Biochemist: Which surface does the binder cover on this intracellular proteinase inhibitor from Bacillaceae? Here are the sequences.

Target: MLPLIFSCLFMFSSFSSMTGEILHYLNSGEEATLINETFRVMQVNGENGKYVVTGESRTKNGHFYYVVEDGHNELVSEKQVHTKAVFPSWSTFRLEVNIPERDLPENGAVILYLFERNKEGQIINGLPVKLETIQQS

Starting nanobody: QVQLQESGGGLVQAGGSLRLSCVASGRISSVDAMVWFRQAPGKERKFVAAIYWKFLYYAESVKGRFTISRDNAKNTVHLQMNSLKPEDTAVYYCHSKDLATGAKYWGKGTQVTVSS

Here is the predicted structure of the unmutated complex.
């Protein structure tokens, strides 16, 4: 397993490493565990529109939201997920995402977006989770 | 091919503002990561800000001063830089990653110089 060595390397440079780790993951492929202040994604399984995502969340207000998109279409409209525990306590989540095969892109990434909203309705504490890359050669 | 072209750099007094633009030729989707990096002479390239779908990320050193945004056309990303400091002096690079293929693109950079 490639450990979070790049996270250790950045620990000497900045306490903003959580944001840096997410961006490093986005820039370096799948080397890092997907985490931020609110979410820890532990497993992403599935293909062809049928996915299961498990992890933990610690929301401030007892819920979080998700959307699934491929960059051109909204594949799953925003849904609210209620949590049993609030910050600082972690609670587990399991999301079943089902997208009809006809709605999937011929080429593209299917991405789950996890996030909270503040009192003003603005998106905060977002974490992107790639569910699948679909490519036809 | 996707090509990225930065503009909007220049010389500005400390405390001033600049607005950088990155125009992409070719298709870029809202889920592609669009990232600004900067490199001071003799230093490593450092992350500045990113926009990814509706998520915005900022380096701690620029939070509250810089704002990244994407135009409605989605082929242009902006970096509004306010309250500029001499330590913001660098070449600013636009970077894109296609999250489906992993393809990476870099612009040629635009110089920002902040005088004290």
């Amino acid at each position: 397993m490639l450990p979070l060595i790049f996270s250790c390397l950045f620990m000497f440079s900045s306490f903003s490493s959580m944001t840096g780790e997410i961006l490093h993951y986005l820039n370096s492929g799948e080397e890092a565990t997907l985490i931020n202040e609110t979410f820890r994604v532990m497993q992403v399984n599935g293909e062809n529109g049928k996915y299961v995502v498990t992890g933990e969340s610690r929301t401030k207000n007892g819920h979080f939201y998700y959307v699934v998109e491929d960059g051109h279409n909204e594949l799953v409209s925003e849904k609210q997920v209620h949590t049993k525990a609030v910050f600082p306590s972690w609670s587990t989540f399991r999301l079943e995402v089902n997208i009809p095969e006809r709605d999937l892109p011929e080429n593209g990434a299917v991405i789950l977006y996890l996030f909270e909203r503040n009192k003003e309705g603005q998106i905060i504490n977002g974490l992107p989770v790639k569910l699948e890359t679909i490519q036809q050669s | 091919q996707v090509q990225l072209q930065e503009s909007g750099g220049g010389l500005v007094q400390a405390g001033g503002s600049l607005r950088l633009s990155c125009v992409a030729s070719g298709r870029i989707s809202s889920v592609d990561a669009m990232v600004w990096f900067r490199q001071a002479p003799g230093k490593e390239r450092k992350f500045v800000a990113a926009i990814y779908w509706k998520f915005l990320y900022y380096a701690e050193s620029v939070k509250g001063r810089f704002t990244i945004s994407r135009d409605n056309a989605k082929n242009t990303v902006h970096l509004q830089m306010n309250s500029l400091k001499p330590e913001d002096t660098a070449v600013y690079y636009c970077h894109s990653k296609d999250l489906a293929t992993g393809a990476k693109y870099w612009g040629k950079g635009t110089q920002v110089t902040v005088s004290s």

Structural biologist: It covers a largely hydrophobic strand surface around target Ile111, Tyr113 and Phe115, nearby loops, and a helical stretch including Ile22 and Leu26. Numbering runs sequentially along each chain, without an antibody scheme. All structures and outcomes here come from computational prediction, not from experiment.

Biochemist: What does the binder variant p.Val31Thr/p.Tyr52Ile/p.Phe55Leu do?

Structural biologist: It is predicted to be advantageous and becomes the current lead. In CDR1, Thr31 keeps valine's contacts except target Tyr113. In CDR2, Ile52 trades Tyr113 for the target's helical Ile22 and Tyr25, while the smaller Leu55 gives up target Phe115 and Ile123. Binder Ala100 gains a backbone hydrogen bond to target Thr133. The added contacts may outweigh the losses, but no single mutation can take credit.

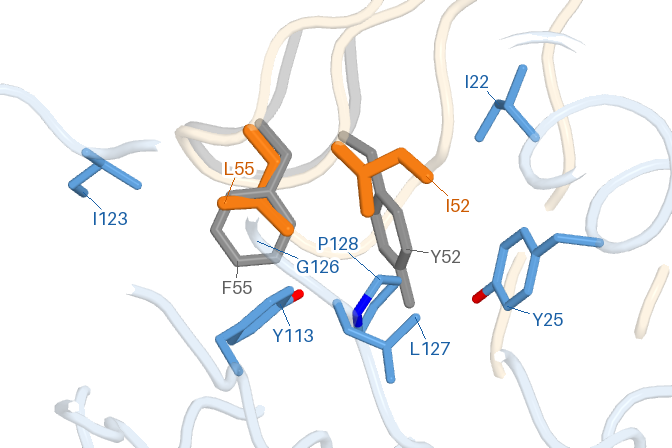
Positions of p.Phe55Leu/p.Tyr52Ile near target Ile22, Tyr25 and Tyr113, with old side chains gray, new ones orange and target residues blue. Each close-up shows one of several predicted models, with close polar atoms joined by dashes; the discussion ignores those that don't recur across predictions.

Biochemist: And p.Trp53Ile/p.Ala59Ile, both in CDR2?

Structural biologist: That is predicted to be severely damaging, with no reliable binding pose. The binder's Trp53 spans target Val67, Glu69, Tyr113, Phe115 and Ile123, whereas Ala59 only grazes target Thr19. Isoleucine probably cannot replace the broad indole ring, though added bulk at 59 may contribute.

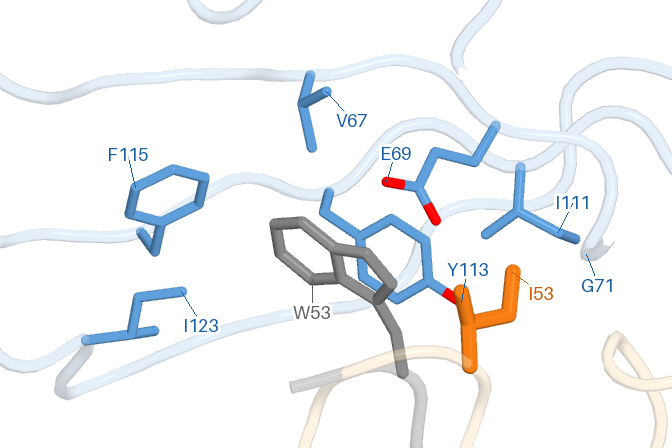
The p.Trp53Ile site beside target Val67, Tyr113 and Phe115.

Biochemist: How does p.Ser30Asn/p.Leu99Met fare?

Structural biologist: This pair is predicted to be advantageous and is carried forward. Asn30 preserves serine's hydrogen bond to target Glu69. In CDR3, Met99 packs against target Tyr25 and Ile111 and bonds through its backbone to Lys130, as leucine does. Binder Ile52 switches from Tyr25 to Tyr113. Such similar contacts leave the gain unexplained.

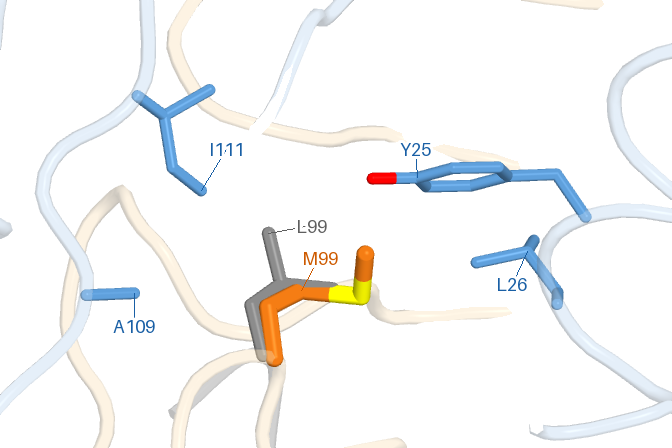
The p.Leu99Met site near target Tyr25 and Ile111.

Biochemist: What about p.Thr31Asp/p.Tyr57Pro?

Structural biologist: The prediction is strongly damaging. Asp31 gains hydrogen bonds to target Gly71 and Tyr113, but puts negative charge near Glu69, and binder Asn30 loses its bond there. Pro57 keeps target Ile22 but lacks tyrosine's Met18 contact and hydrogen bond to the Gly126 backbone. Both repulsion and lost anchoring are plausible causes.

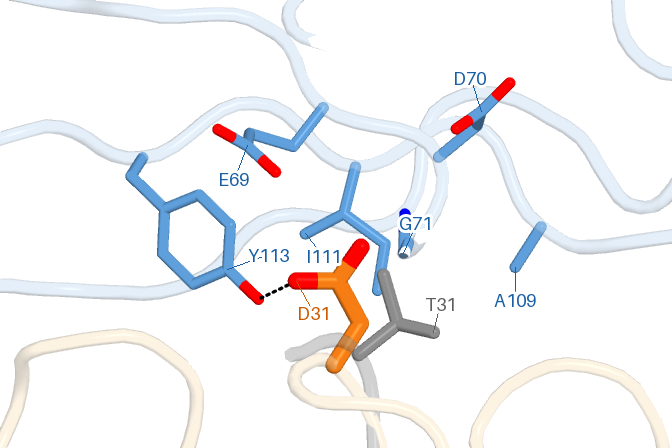
The p.Thr31Asp site near target Glu69, Gly71 and Tyr113.

Biochemist: What happens with p.Ser29His/p.Leu55Asn/p.Ala59Val?

Structural biologist: It is predicted to be very damaging, and the complex has no dependable arrangement. In the current lead, Ser29 touches target Gly71, Ala59 is peripheral, and Leu55 lies against target Tyr113, Gly126 and Leu127. A polar amide may suit that greasy patch poorly, although the mutations cannot be separated.

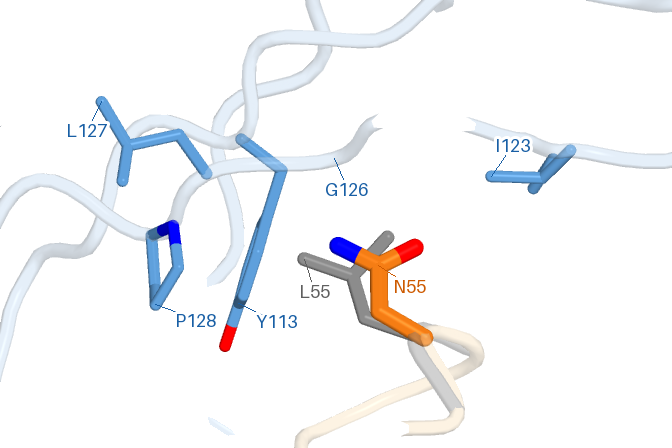
The p.Leu55Asn site near target Tyr113 and Leu127, with the variant overlaid on the earlier design's pose.

Biochemist: And p.Ser29Asp/p.Ala33Gly/p.Ala100Glu?

Structural biologist: Heavy damage is predicted. Asp29 moves from target Gly71 to His72, and Gly33 loses alanine's faint contact with target Leu26. Glu100 reaches target Asn107 but loses Ala109 and the backbone bond to Thr133. The binder shifts, with Asn30 and Thr31 losing contacts too. Perhaps position 100 accommodates a long, charged side chain badly.

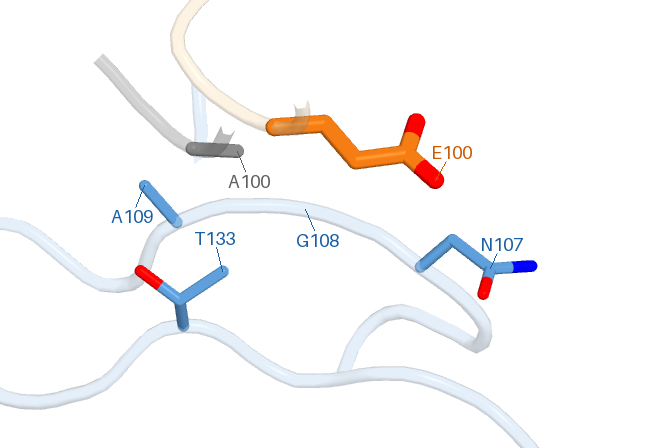
The p.Ala100Glu site near target Asn107, Gly108 and Thr133.

Biochemist: What is the outcome for p.Ser29Phe/p.Lys97Leu/p.Lys104Glu?

Structural biologist: It is predicted to be tolerated, with essentially no change, so the current lead stays. Phe29 adds target His72. In CDR3, the lysines' hydrogen bonds to the target backbone at Tyr25 and Asn27 disappear, while Leu97 packs against target Leu23 and Leu26. The pose moves, and new hydrophobic contacts may offset the losses.

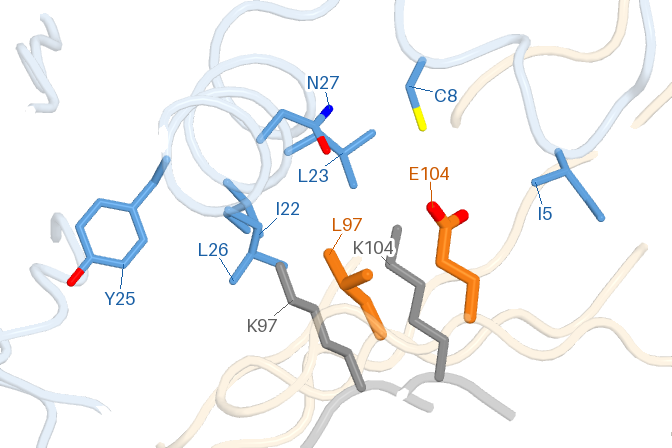
The p.Lys97Leu/p.Lys104Glu sites beside target Leu23, Leu26 and Asn27.

Biochemist: How about p.Trp53Lys/p.Lys54Trp/p.Lys97His?

Structural biologist: This variant is predicted to be severely damaging, leaving no credible pose. It replaces Trp53, Lys54, which rests on target Ile123, and Lys97, which meets the target helix. A charged lysine seems a poor match for the mostly hydrophobic site at 53, and a tryptophan next door evidently does not rescue this combination.

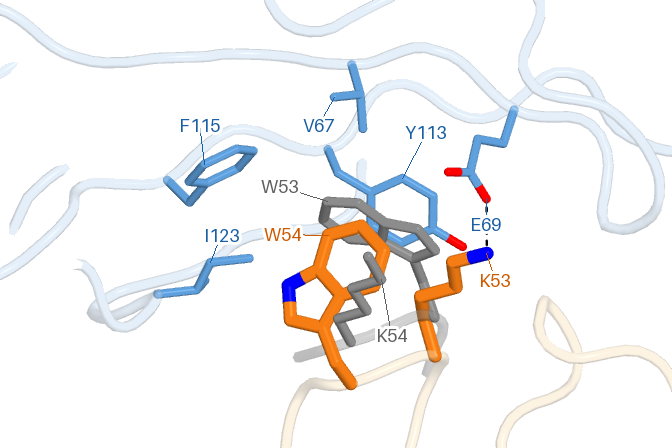
The p.Trp53Lys/p.Lys54Trp sites near target Phe115 and Ile123.

Biochemist: And p.Gly102Asp/p.Lys104His, within CDR3?

Structural biologist: The pair is predicted to be tolerated, about level with the current lead, and is not kept. Gly102 has no stable partner, whereas Asp102 forms a salt bridge with target Lys130. His104 loses lysine's packing and hydrogen bond with target Asn27. The gain and loss may cancel.

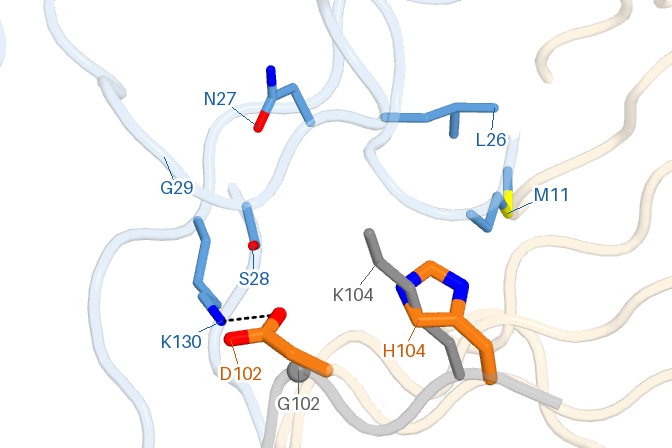
The p.Gly102Asp/p.Lys104His sites near target Lys130 and Asn27.

Biochemist: What comes of p.Ser29Arg/p.Asn30Ser/p.Ala50Asp?

Structural biologist: It is predicted to be damaging. Arg29 leaves target Gly71 for the Asn107 backbone, and Ser30 lacks the bond to target Glu69. In CDR2, Ala50 skims target Ile22 and Leu26, but Asp50 bonds to His24. The pose shifts, and the binder's framework Phe37 and Phe47 lose target Leu23. A charge facing hydrophobic helix residues may drive that rearrangement.

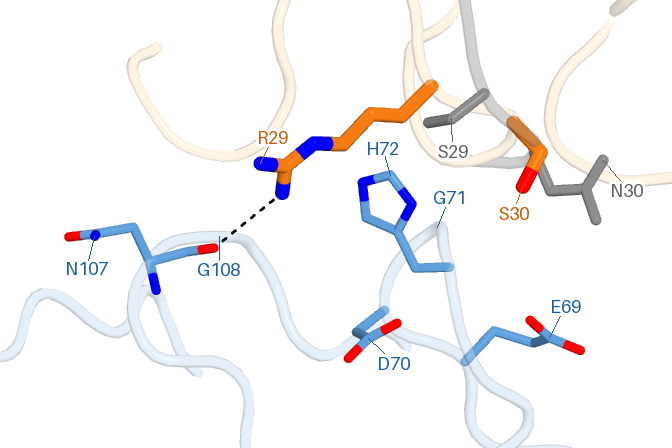
The p.Ser29Arg/p.Asn30Ser sites with target Glu69, Gly71 and Asn107.

Biochemist: What about p.Ala33Gly/p.Trp53Thr/p.Tyr58Val?

Structural biologist: Again the prediction is severely damaging, without a trustworthy pose. Ala33 contributes little contact, and Tyr58 bonds to target Thr19 through its backbone, which valine could also do. That leaves small, polar threonine in place of Trp53 as the likeliest cause, though unproven.

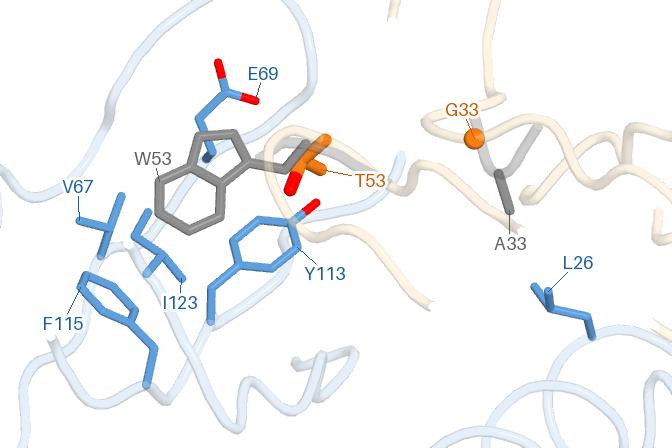
The p.Trp53Thr/p.Ala33Gly sites near target Tyr113 and Leu26, with the variant overlaid on the earlier design's pose.

Biochemist: And p.Ser29Asn/p.Ala50Asn/p.Ala100Lys?

Structural biologist: These together are predicted to be highly damaging. Asn29 still touches target Gly71, and Asn50 packs against target Ile22. Lys100, like glutamate there, loses target Ala109 and the backbone bond to Thr133, while binder Asn30 loses Glu69. With both charges faring badly, side-chain length at 100 may be the problem.

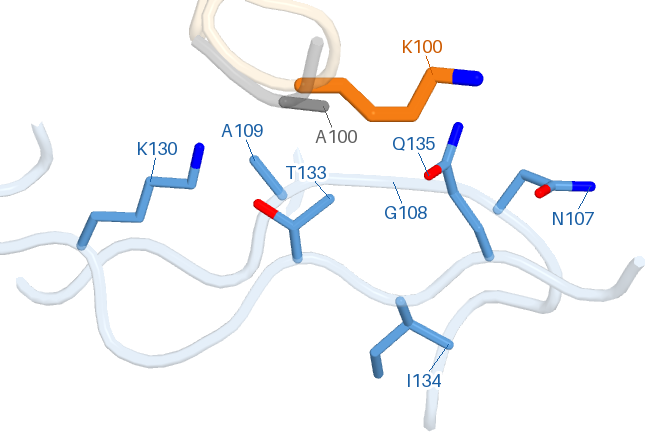
The p.Ala100Lys site near target Gly108, Ala109 and Thr133.

Biochemist: How does p.Trp53Val/p.Leu55Met/p.Ala100Lys compare?

Structural biologist: It is predicted to be severely damaging, and no convincing pose emerges. Methionine keeps position 55 hydrophobic, but valine probably covers too little of the target's Tyr113 and Phe115 patch, and Lys100 is already suspect. Blame cannot be apportioned.

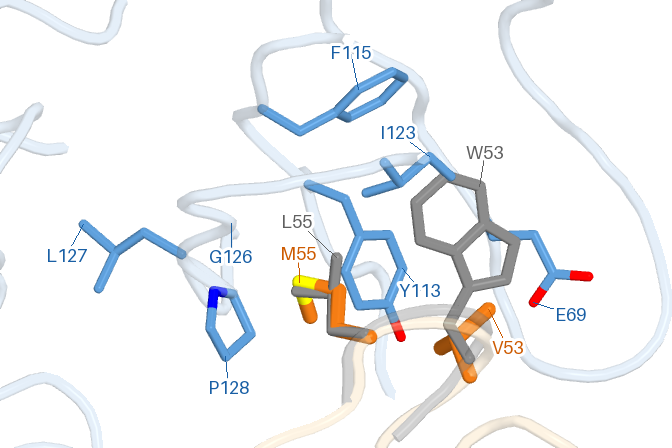
The p.Trp53Val/p.Leu55Met sites near target Tyr113, Phe115 and Leu127, with the variant overlaid on the earlier design's pose.

Biochemist: What does p.Ser29Arg/p.Tyr57His do?

Structural biologist: That is predicted to be damaging. Arg29 contacts target His72 instead of Gly71. His57 makes no lasting contact, whereas tyrosine links target Met18 and Ile22 with the Gly126 backbone. The shorter ring probably cannot span that gap, though arginine may share responsibility.

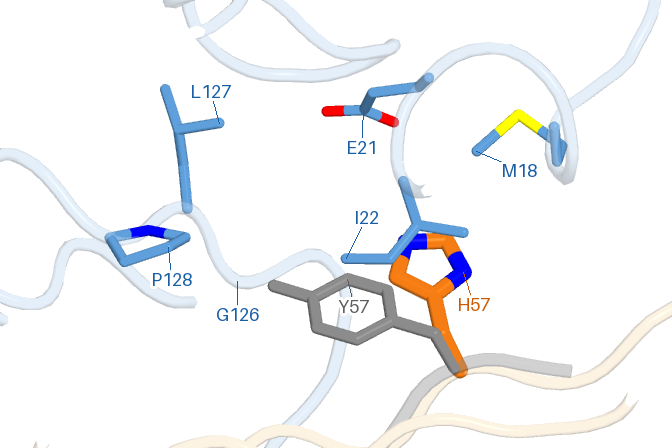
The p.Tyr57His site near target Met18, Ile22 and Gly126.

Biochemist: And p.Ala33Val/p.Leu55Phe/p.Gly102Asp?

Structural biologist: This combination is predicted to be advantageous and becomes the current lead. Phe55, the starting residue, regains target Phe115, Ile123 and Pro128. Asp102 again pairs with target Lys130, now with binder Lys104 retained. Val33 loses alanine's slight touch on target Leu26, and binder Lys97 gains packing against target Tyr25. Broader aromatic packing and the salt bridge plausibly help, but neither is isolated.

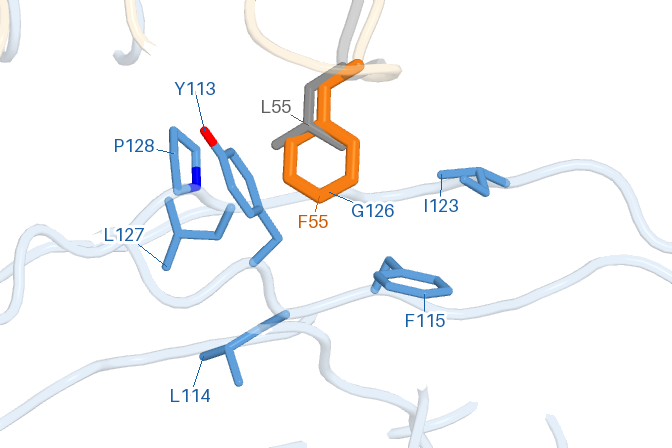
The p.Leu55Phe site among target Tyr113, Phe115, Ile123 and Pro128.

Biochemist: Which design is best overall?

Structural biologist: That last one, which is predicted to be far better than the start and has a confidently modelled interface. It carries p.Ser30Asn/p.Val31Thr/p.Ala33Val/p.Tyr52Ile/p.Leu99Met/p.Gly102Asp.

Final nanobody: QVQLQESGGGLVQAGGSLRLSCVASGRISNTDVMVWFRQAPGKERKFVAAIIWKFLYYAESVKGRFTISRDNAKNTVHLQMNSLKPEDTAVYYCHSKDMATDAKYWGKGTQVTVSS

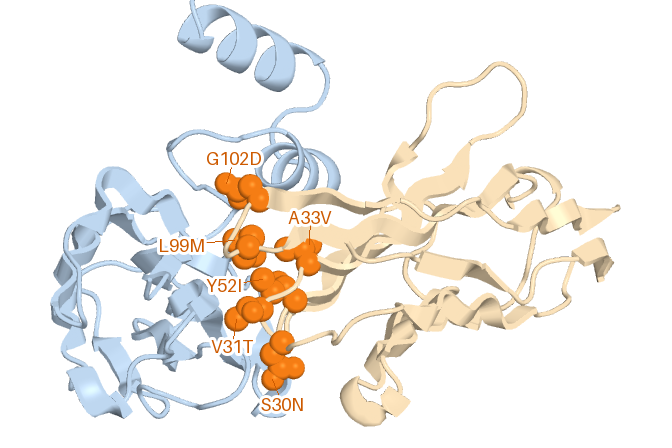
The whole final complex, with the target pale blue, the binder pale orange and side chains differing from the start as orange spheres.

Biochemist: So what does this target want from a binder?

Structural biologist: The predictions favor a hydrophobic CDR2 core: Trp53 and Phe55 over target Tyr113, Phe115 and Ile123, Ile52 alongside, and Tyr57 linking the helix to Gly126. In CDR1, they favor neutral polar residues, Asn30 bonding to target Glu69 and Thr31 beside it. In CDR3, they favor hydrophobic Met99 against target Ile111, small Ala100 bonding to Thr133 through its backbone, and acidic Asp102 facing Lys130. The binder's framework phenylalanines cover the helix, while its lysines at 97 and 104 appear more negotiable.

Because the mutations come in groups, the cautions are inferences. Avoid replacing Trp53 or Tyr57, adding an acid at 31, placing polar residues at 50 or 55, enlarging Ala59, or putting a long, charged side chain at 100.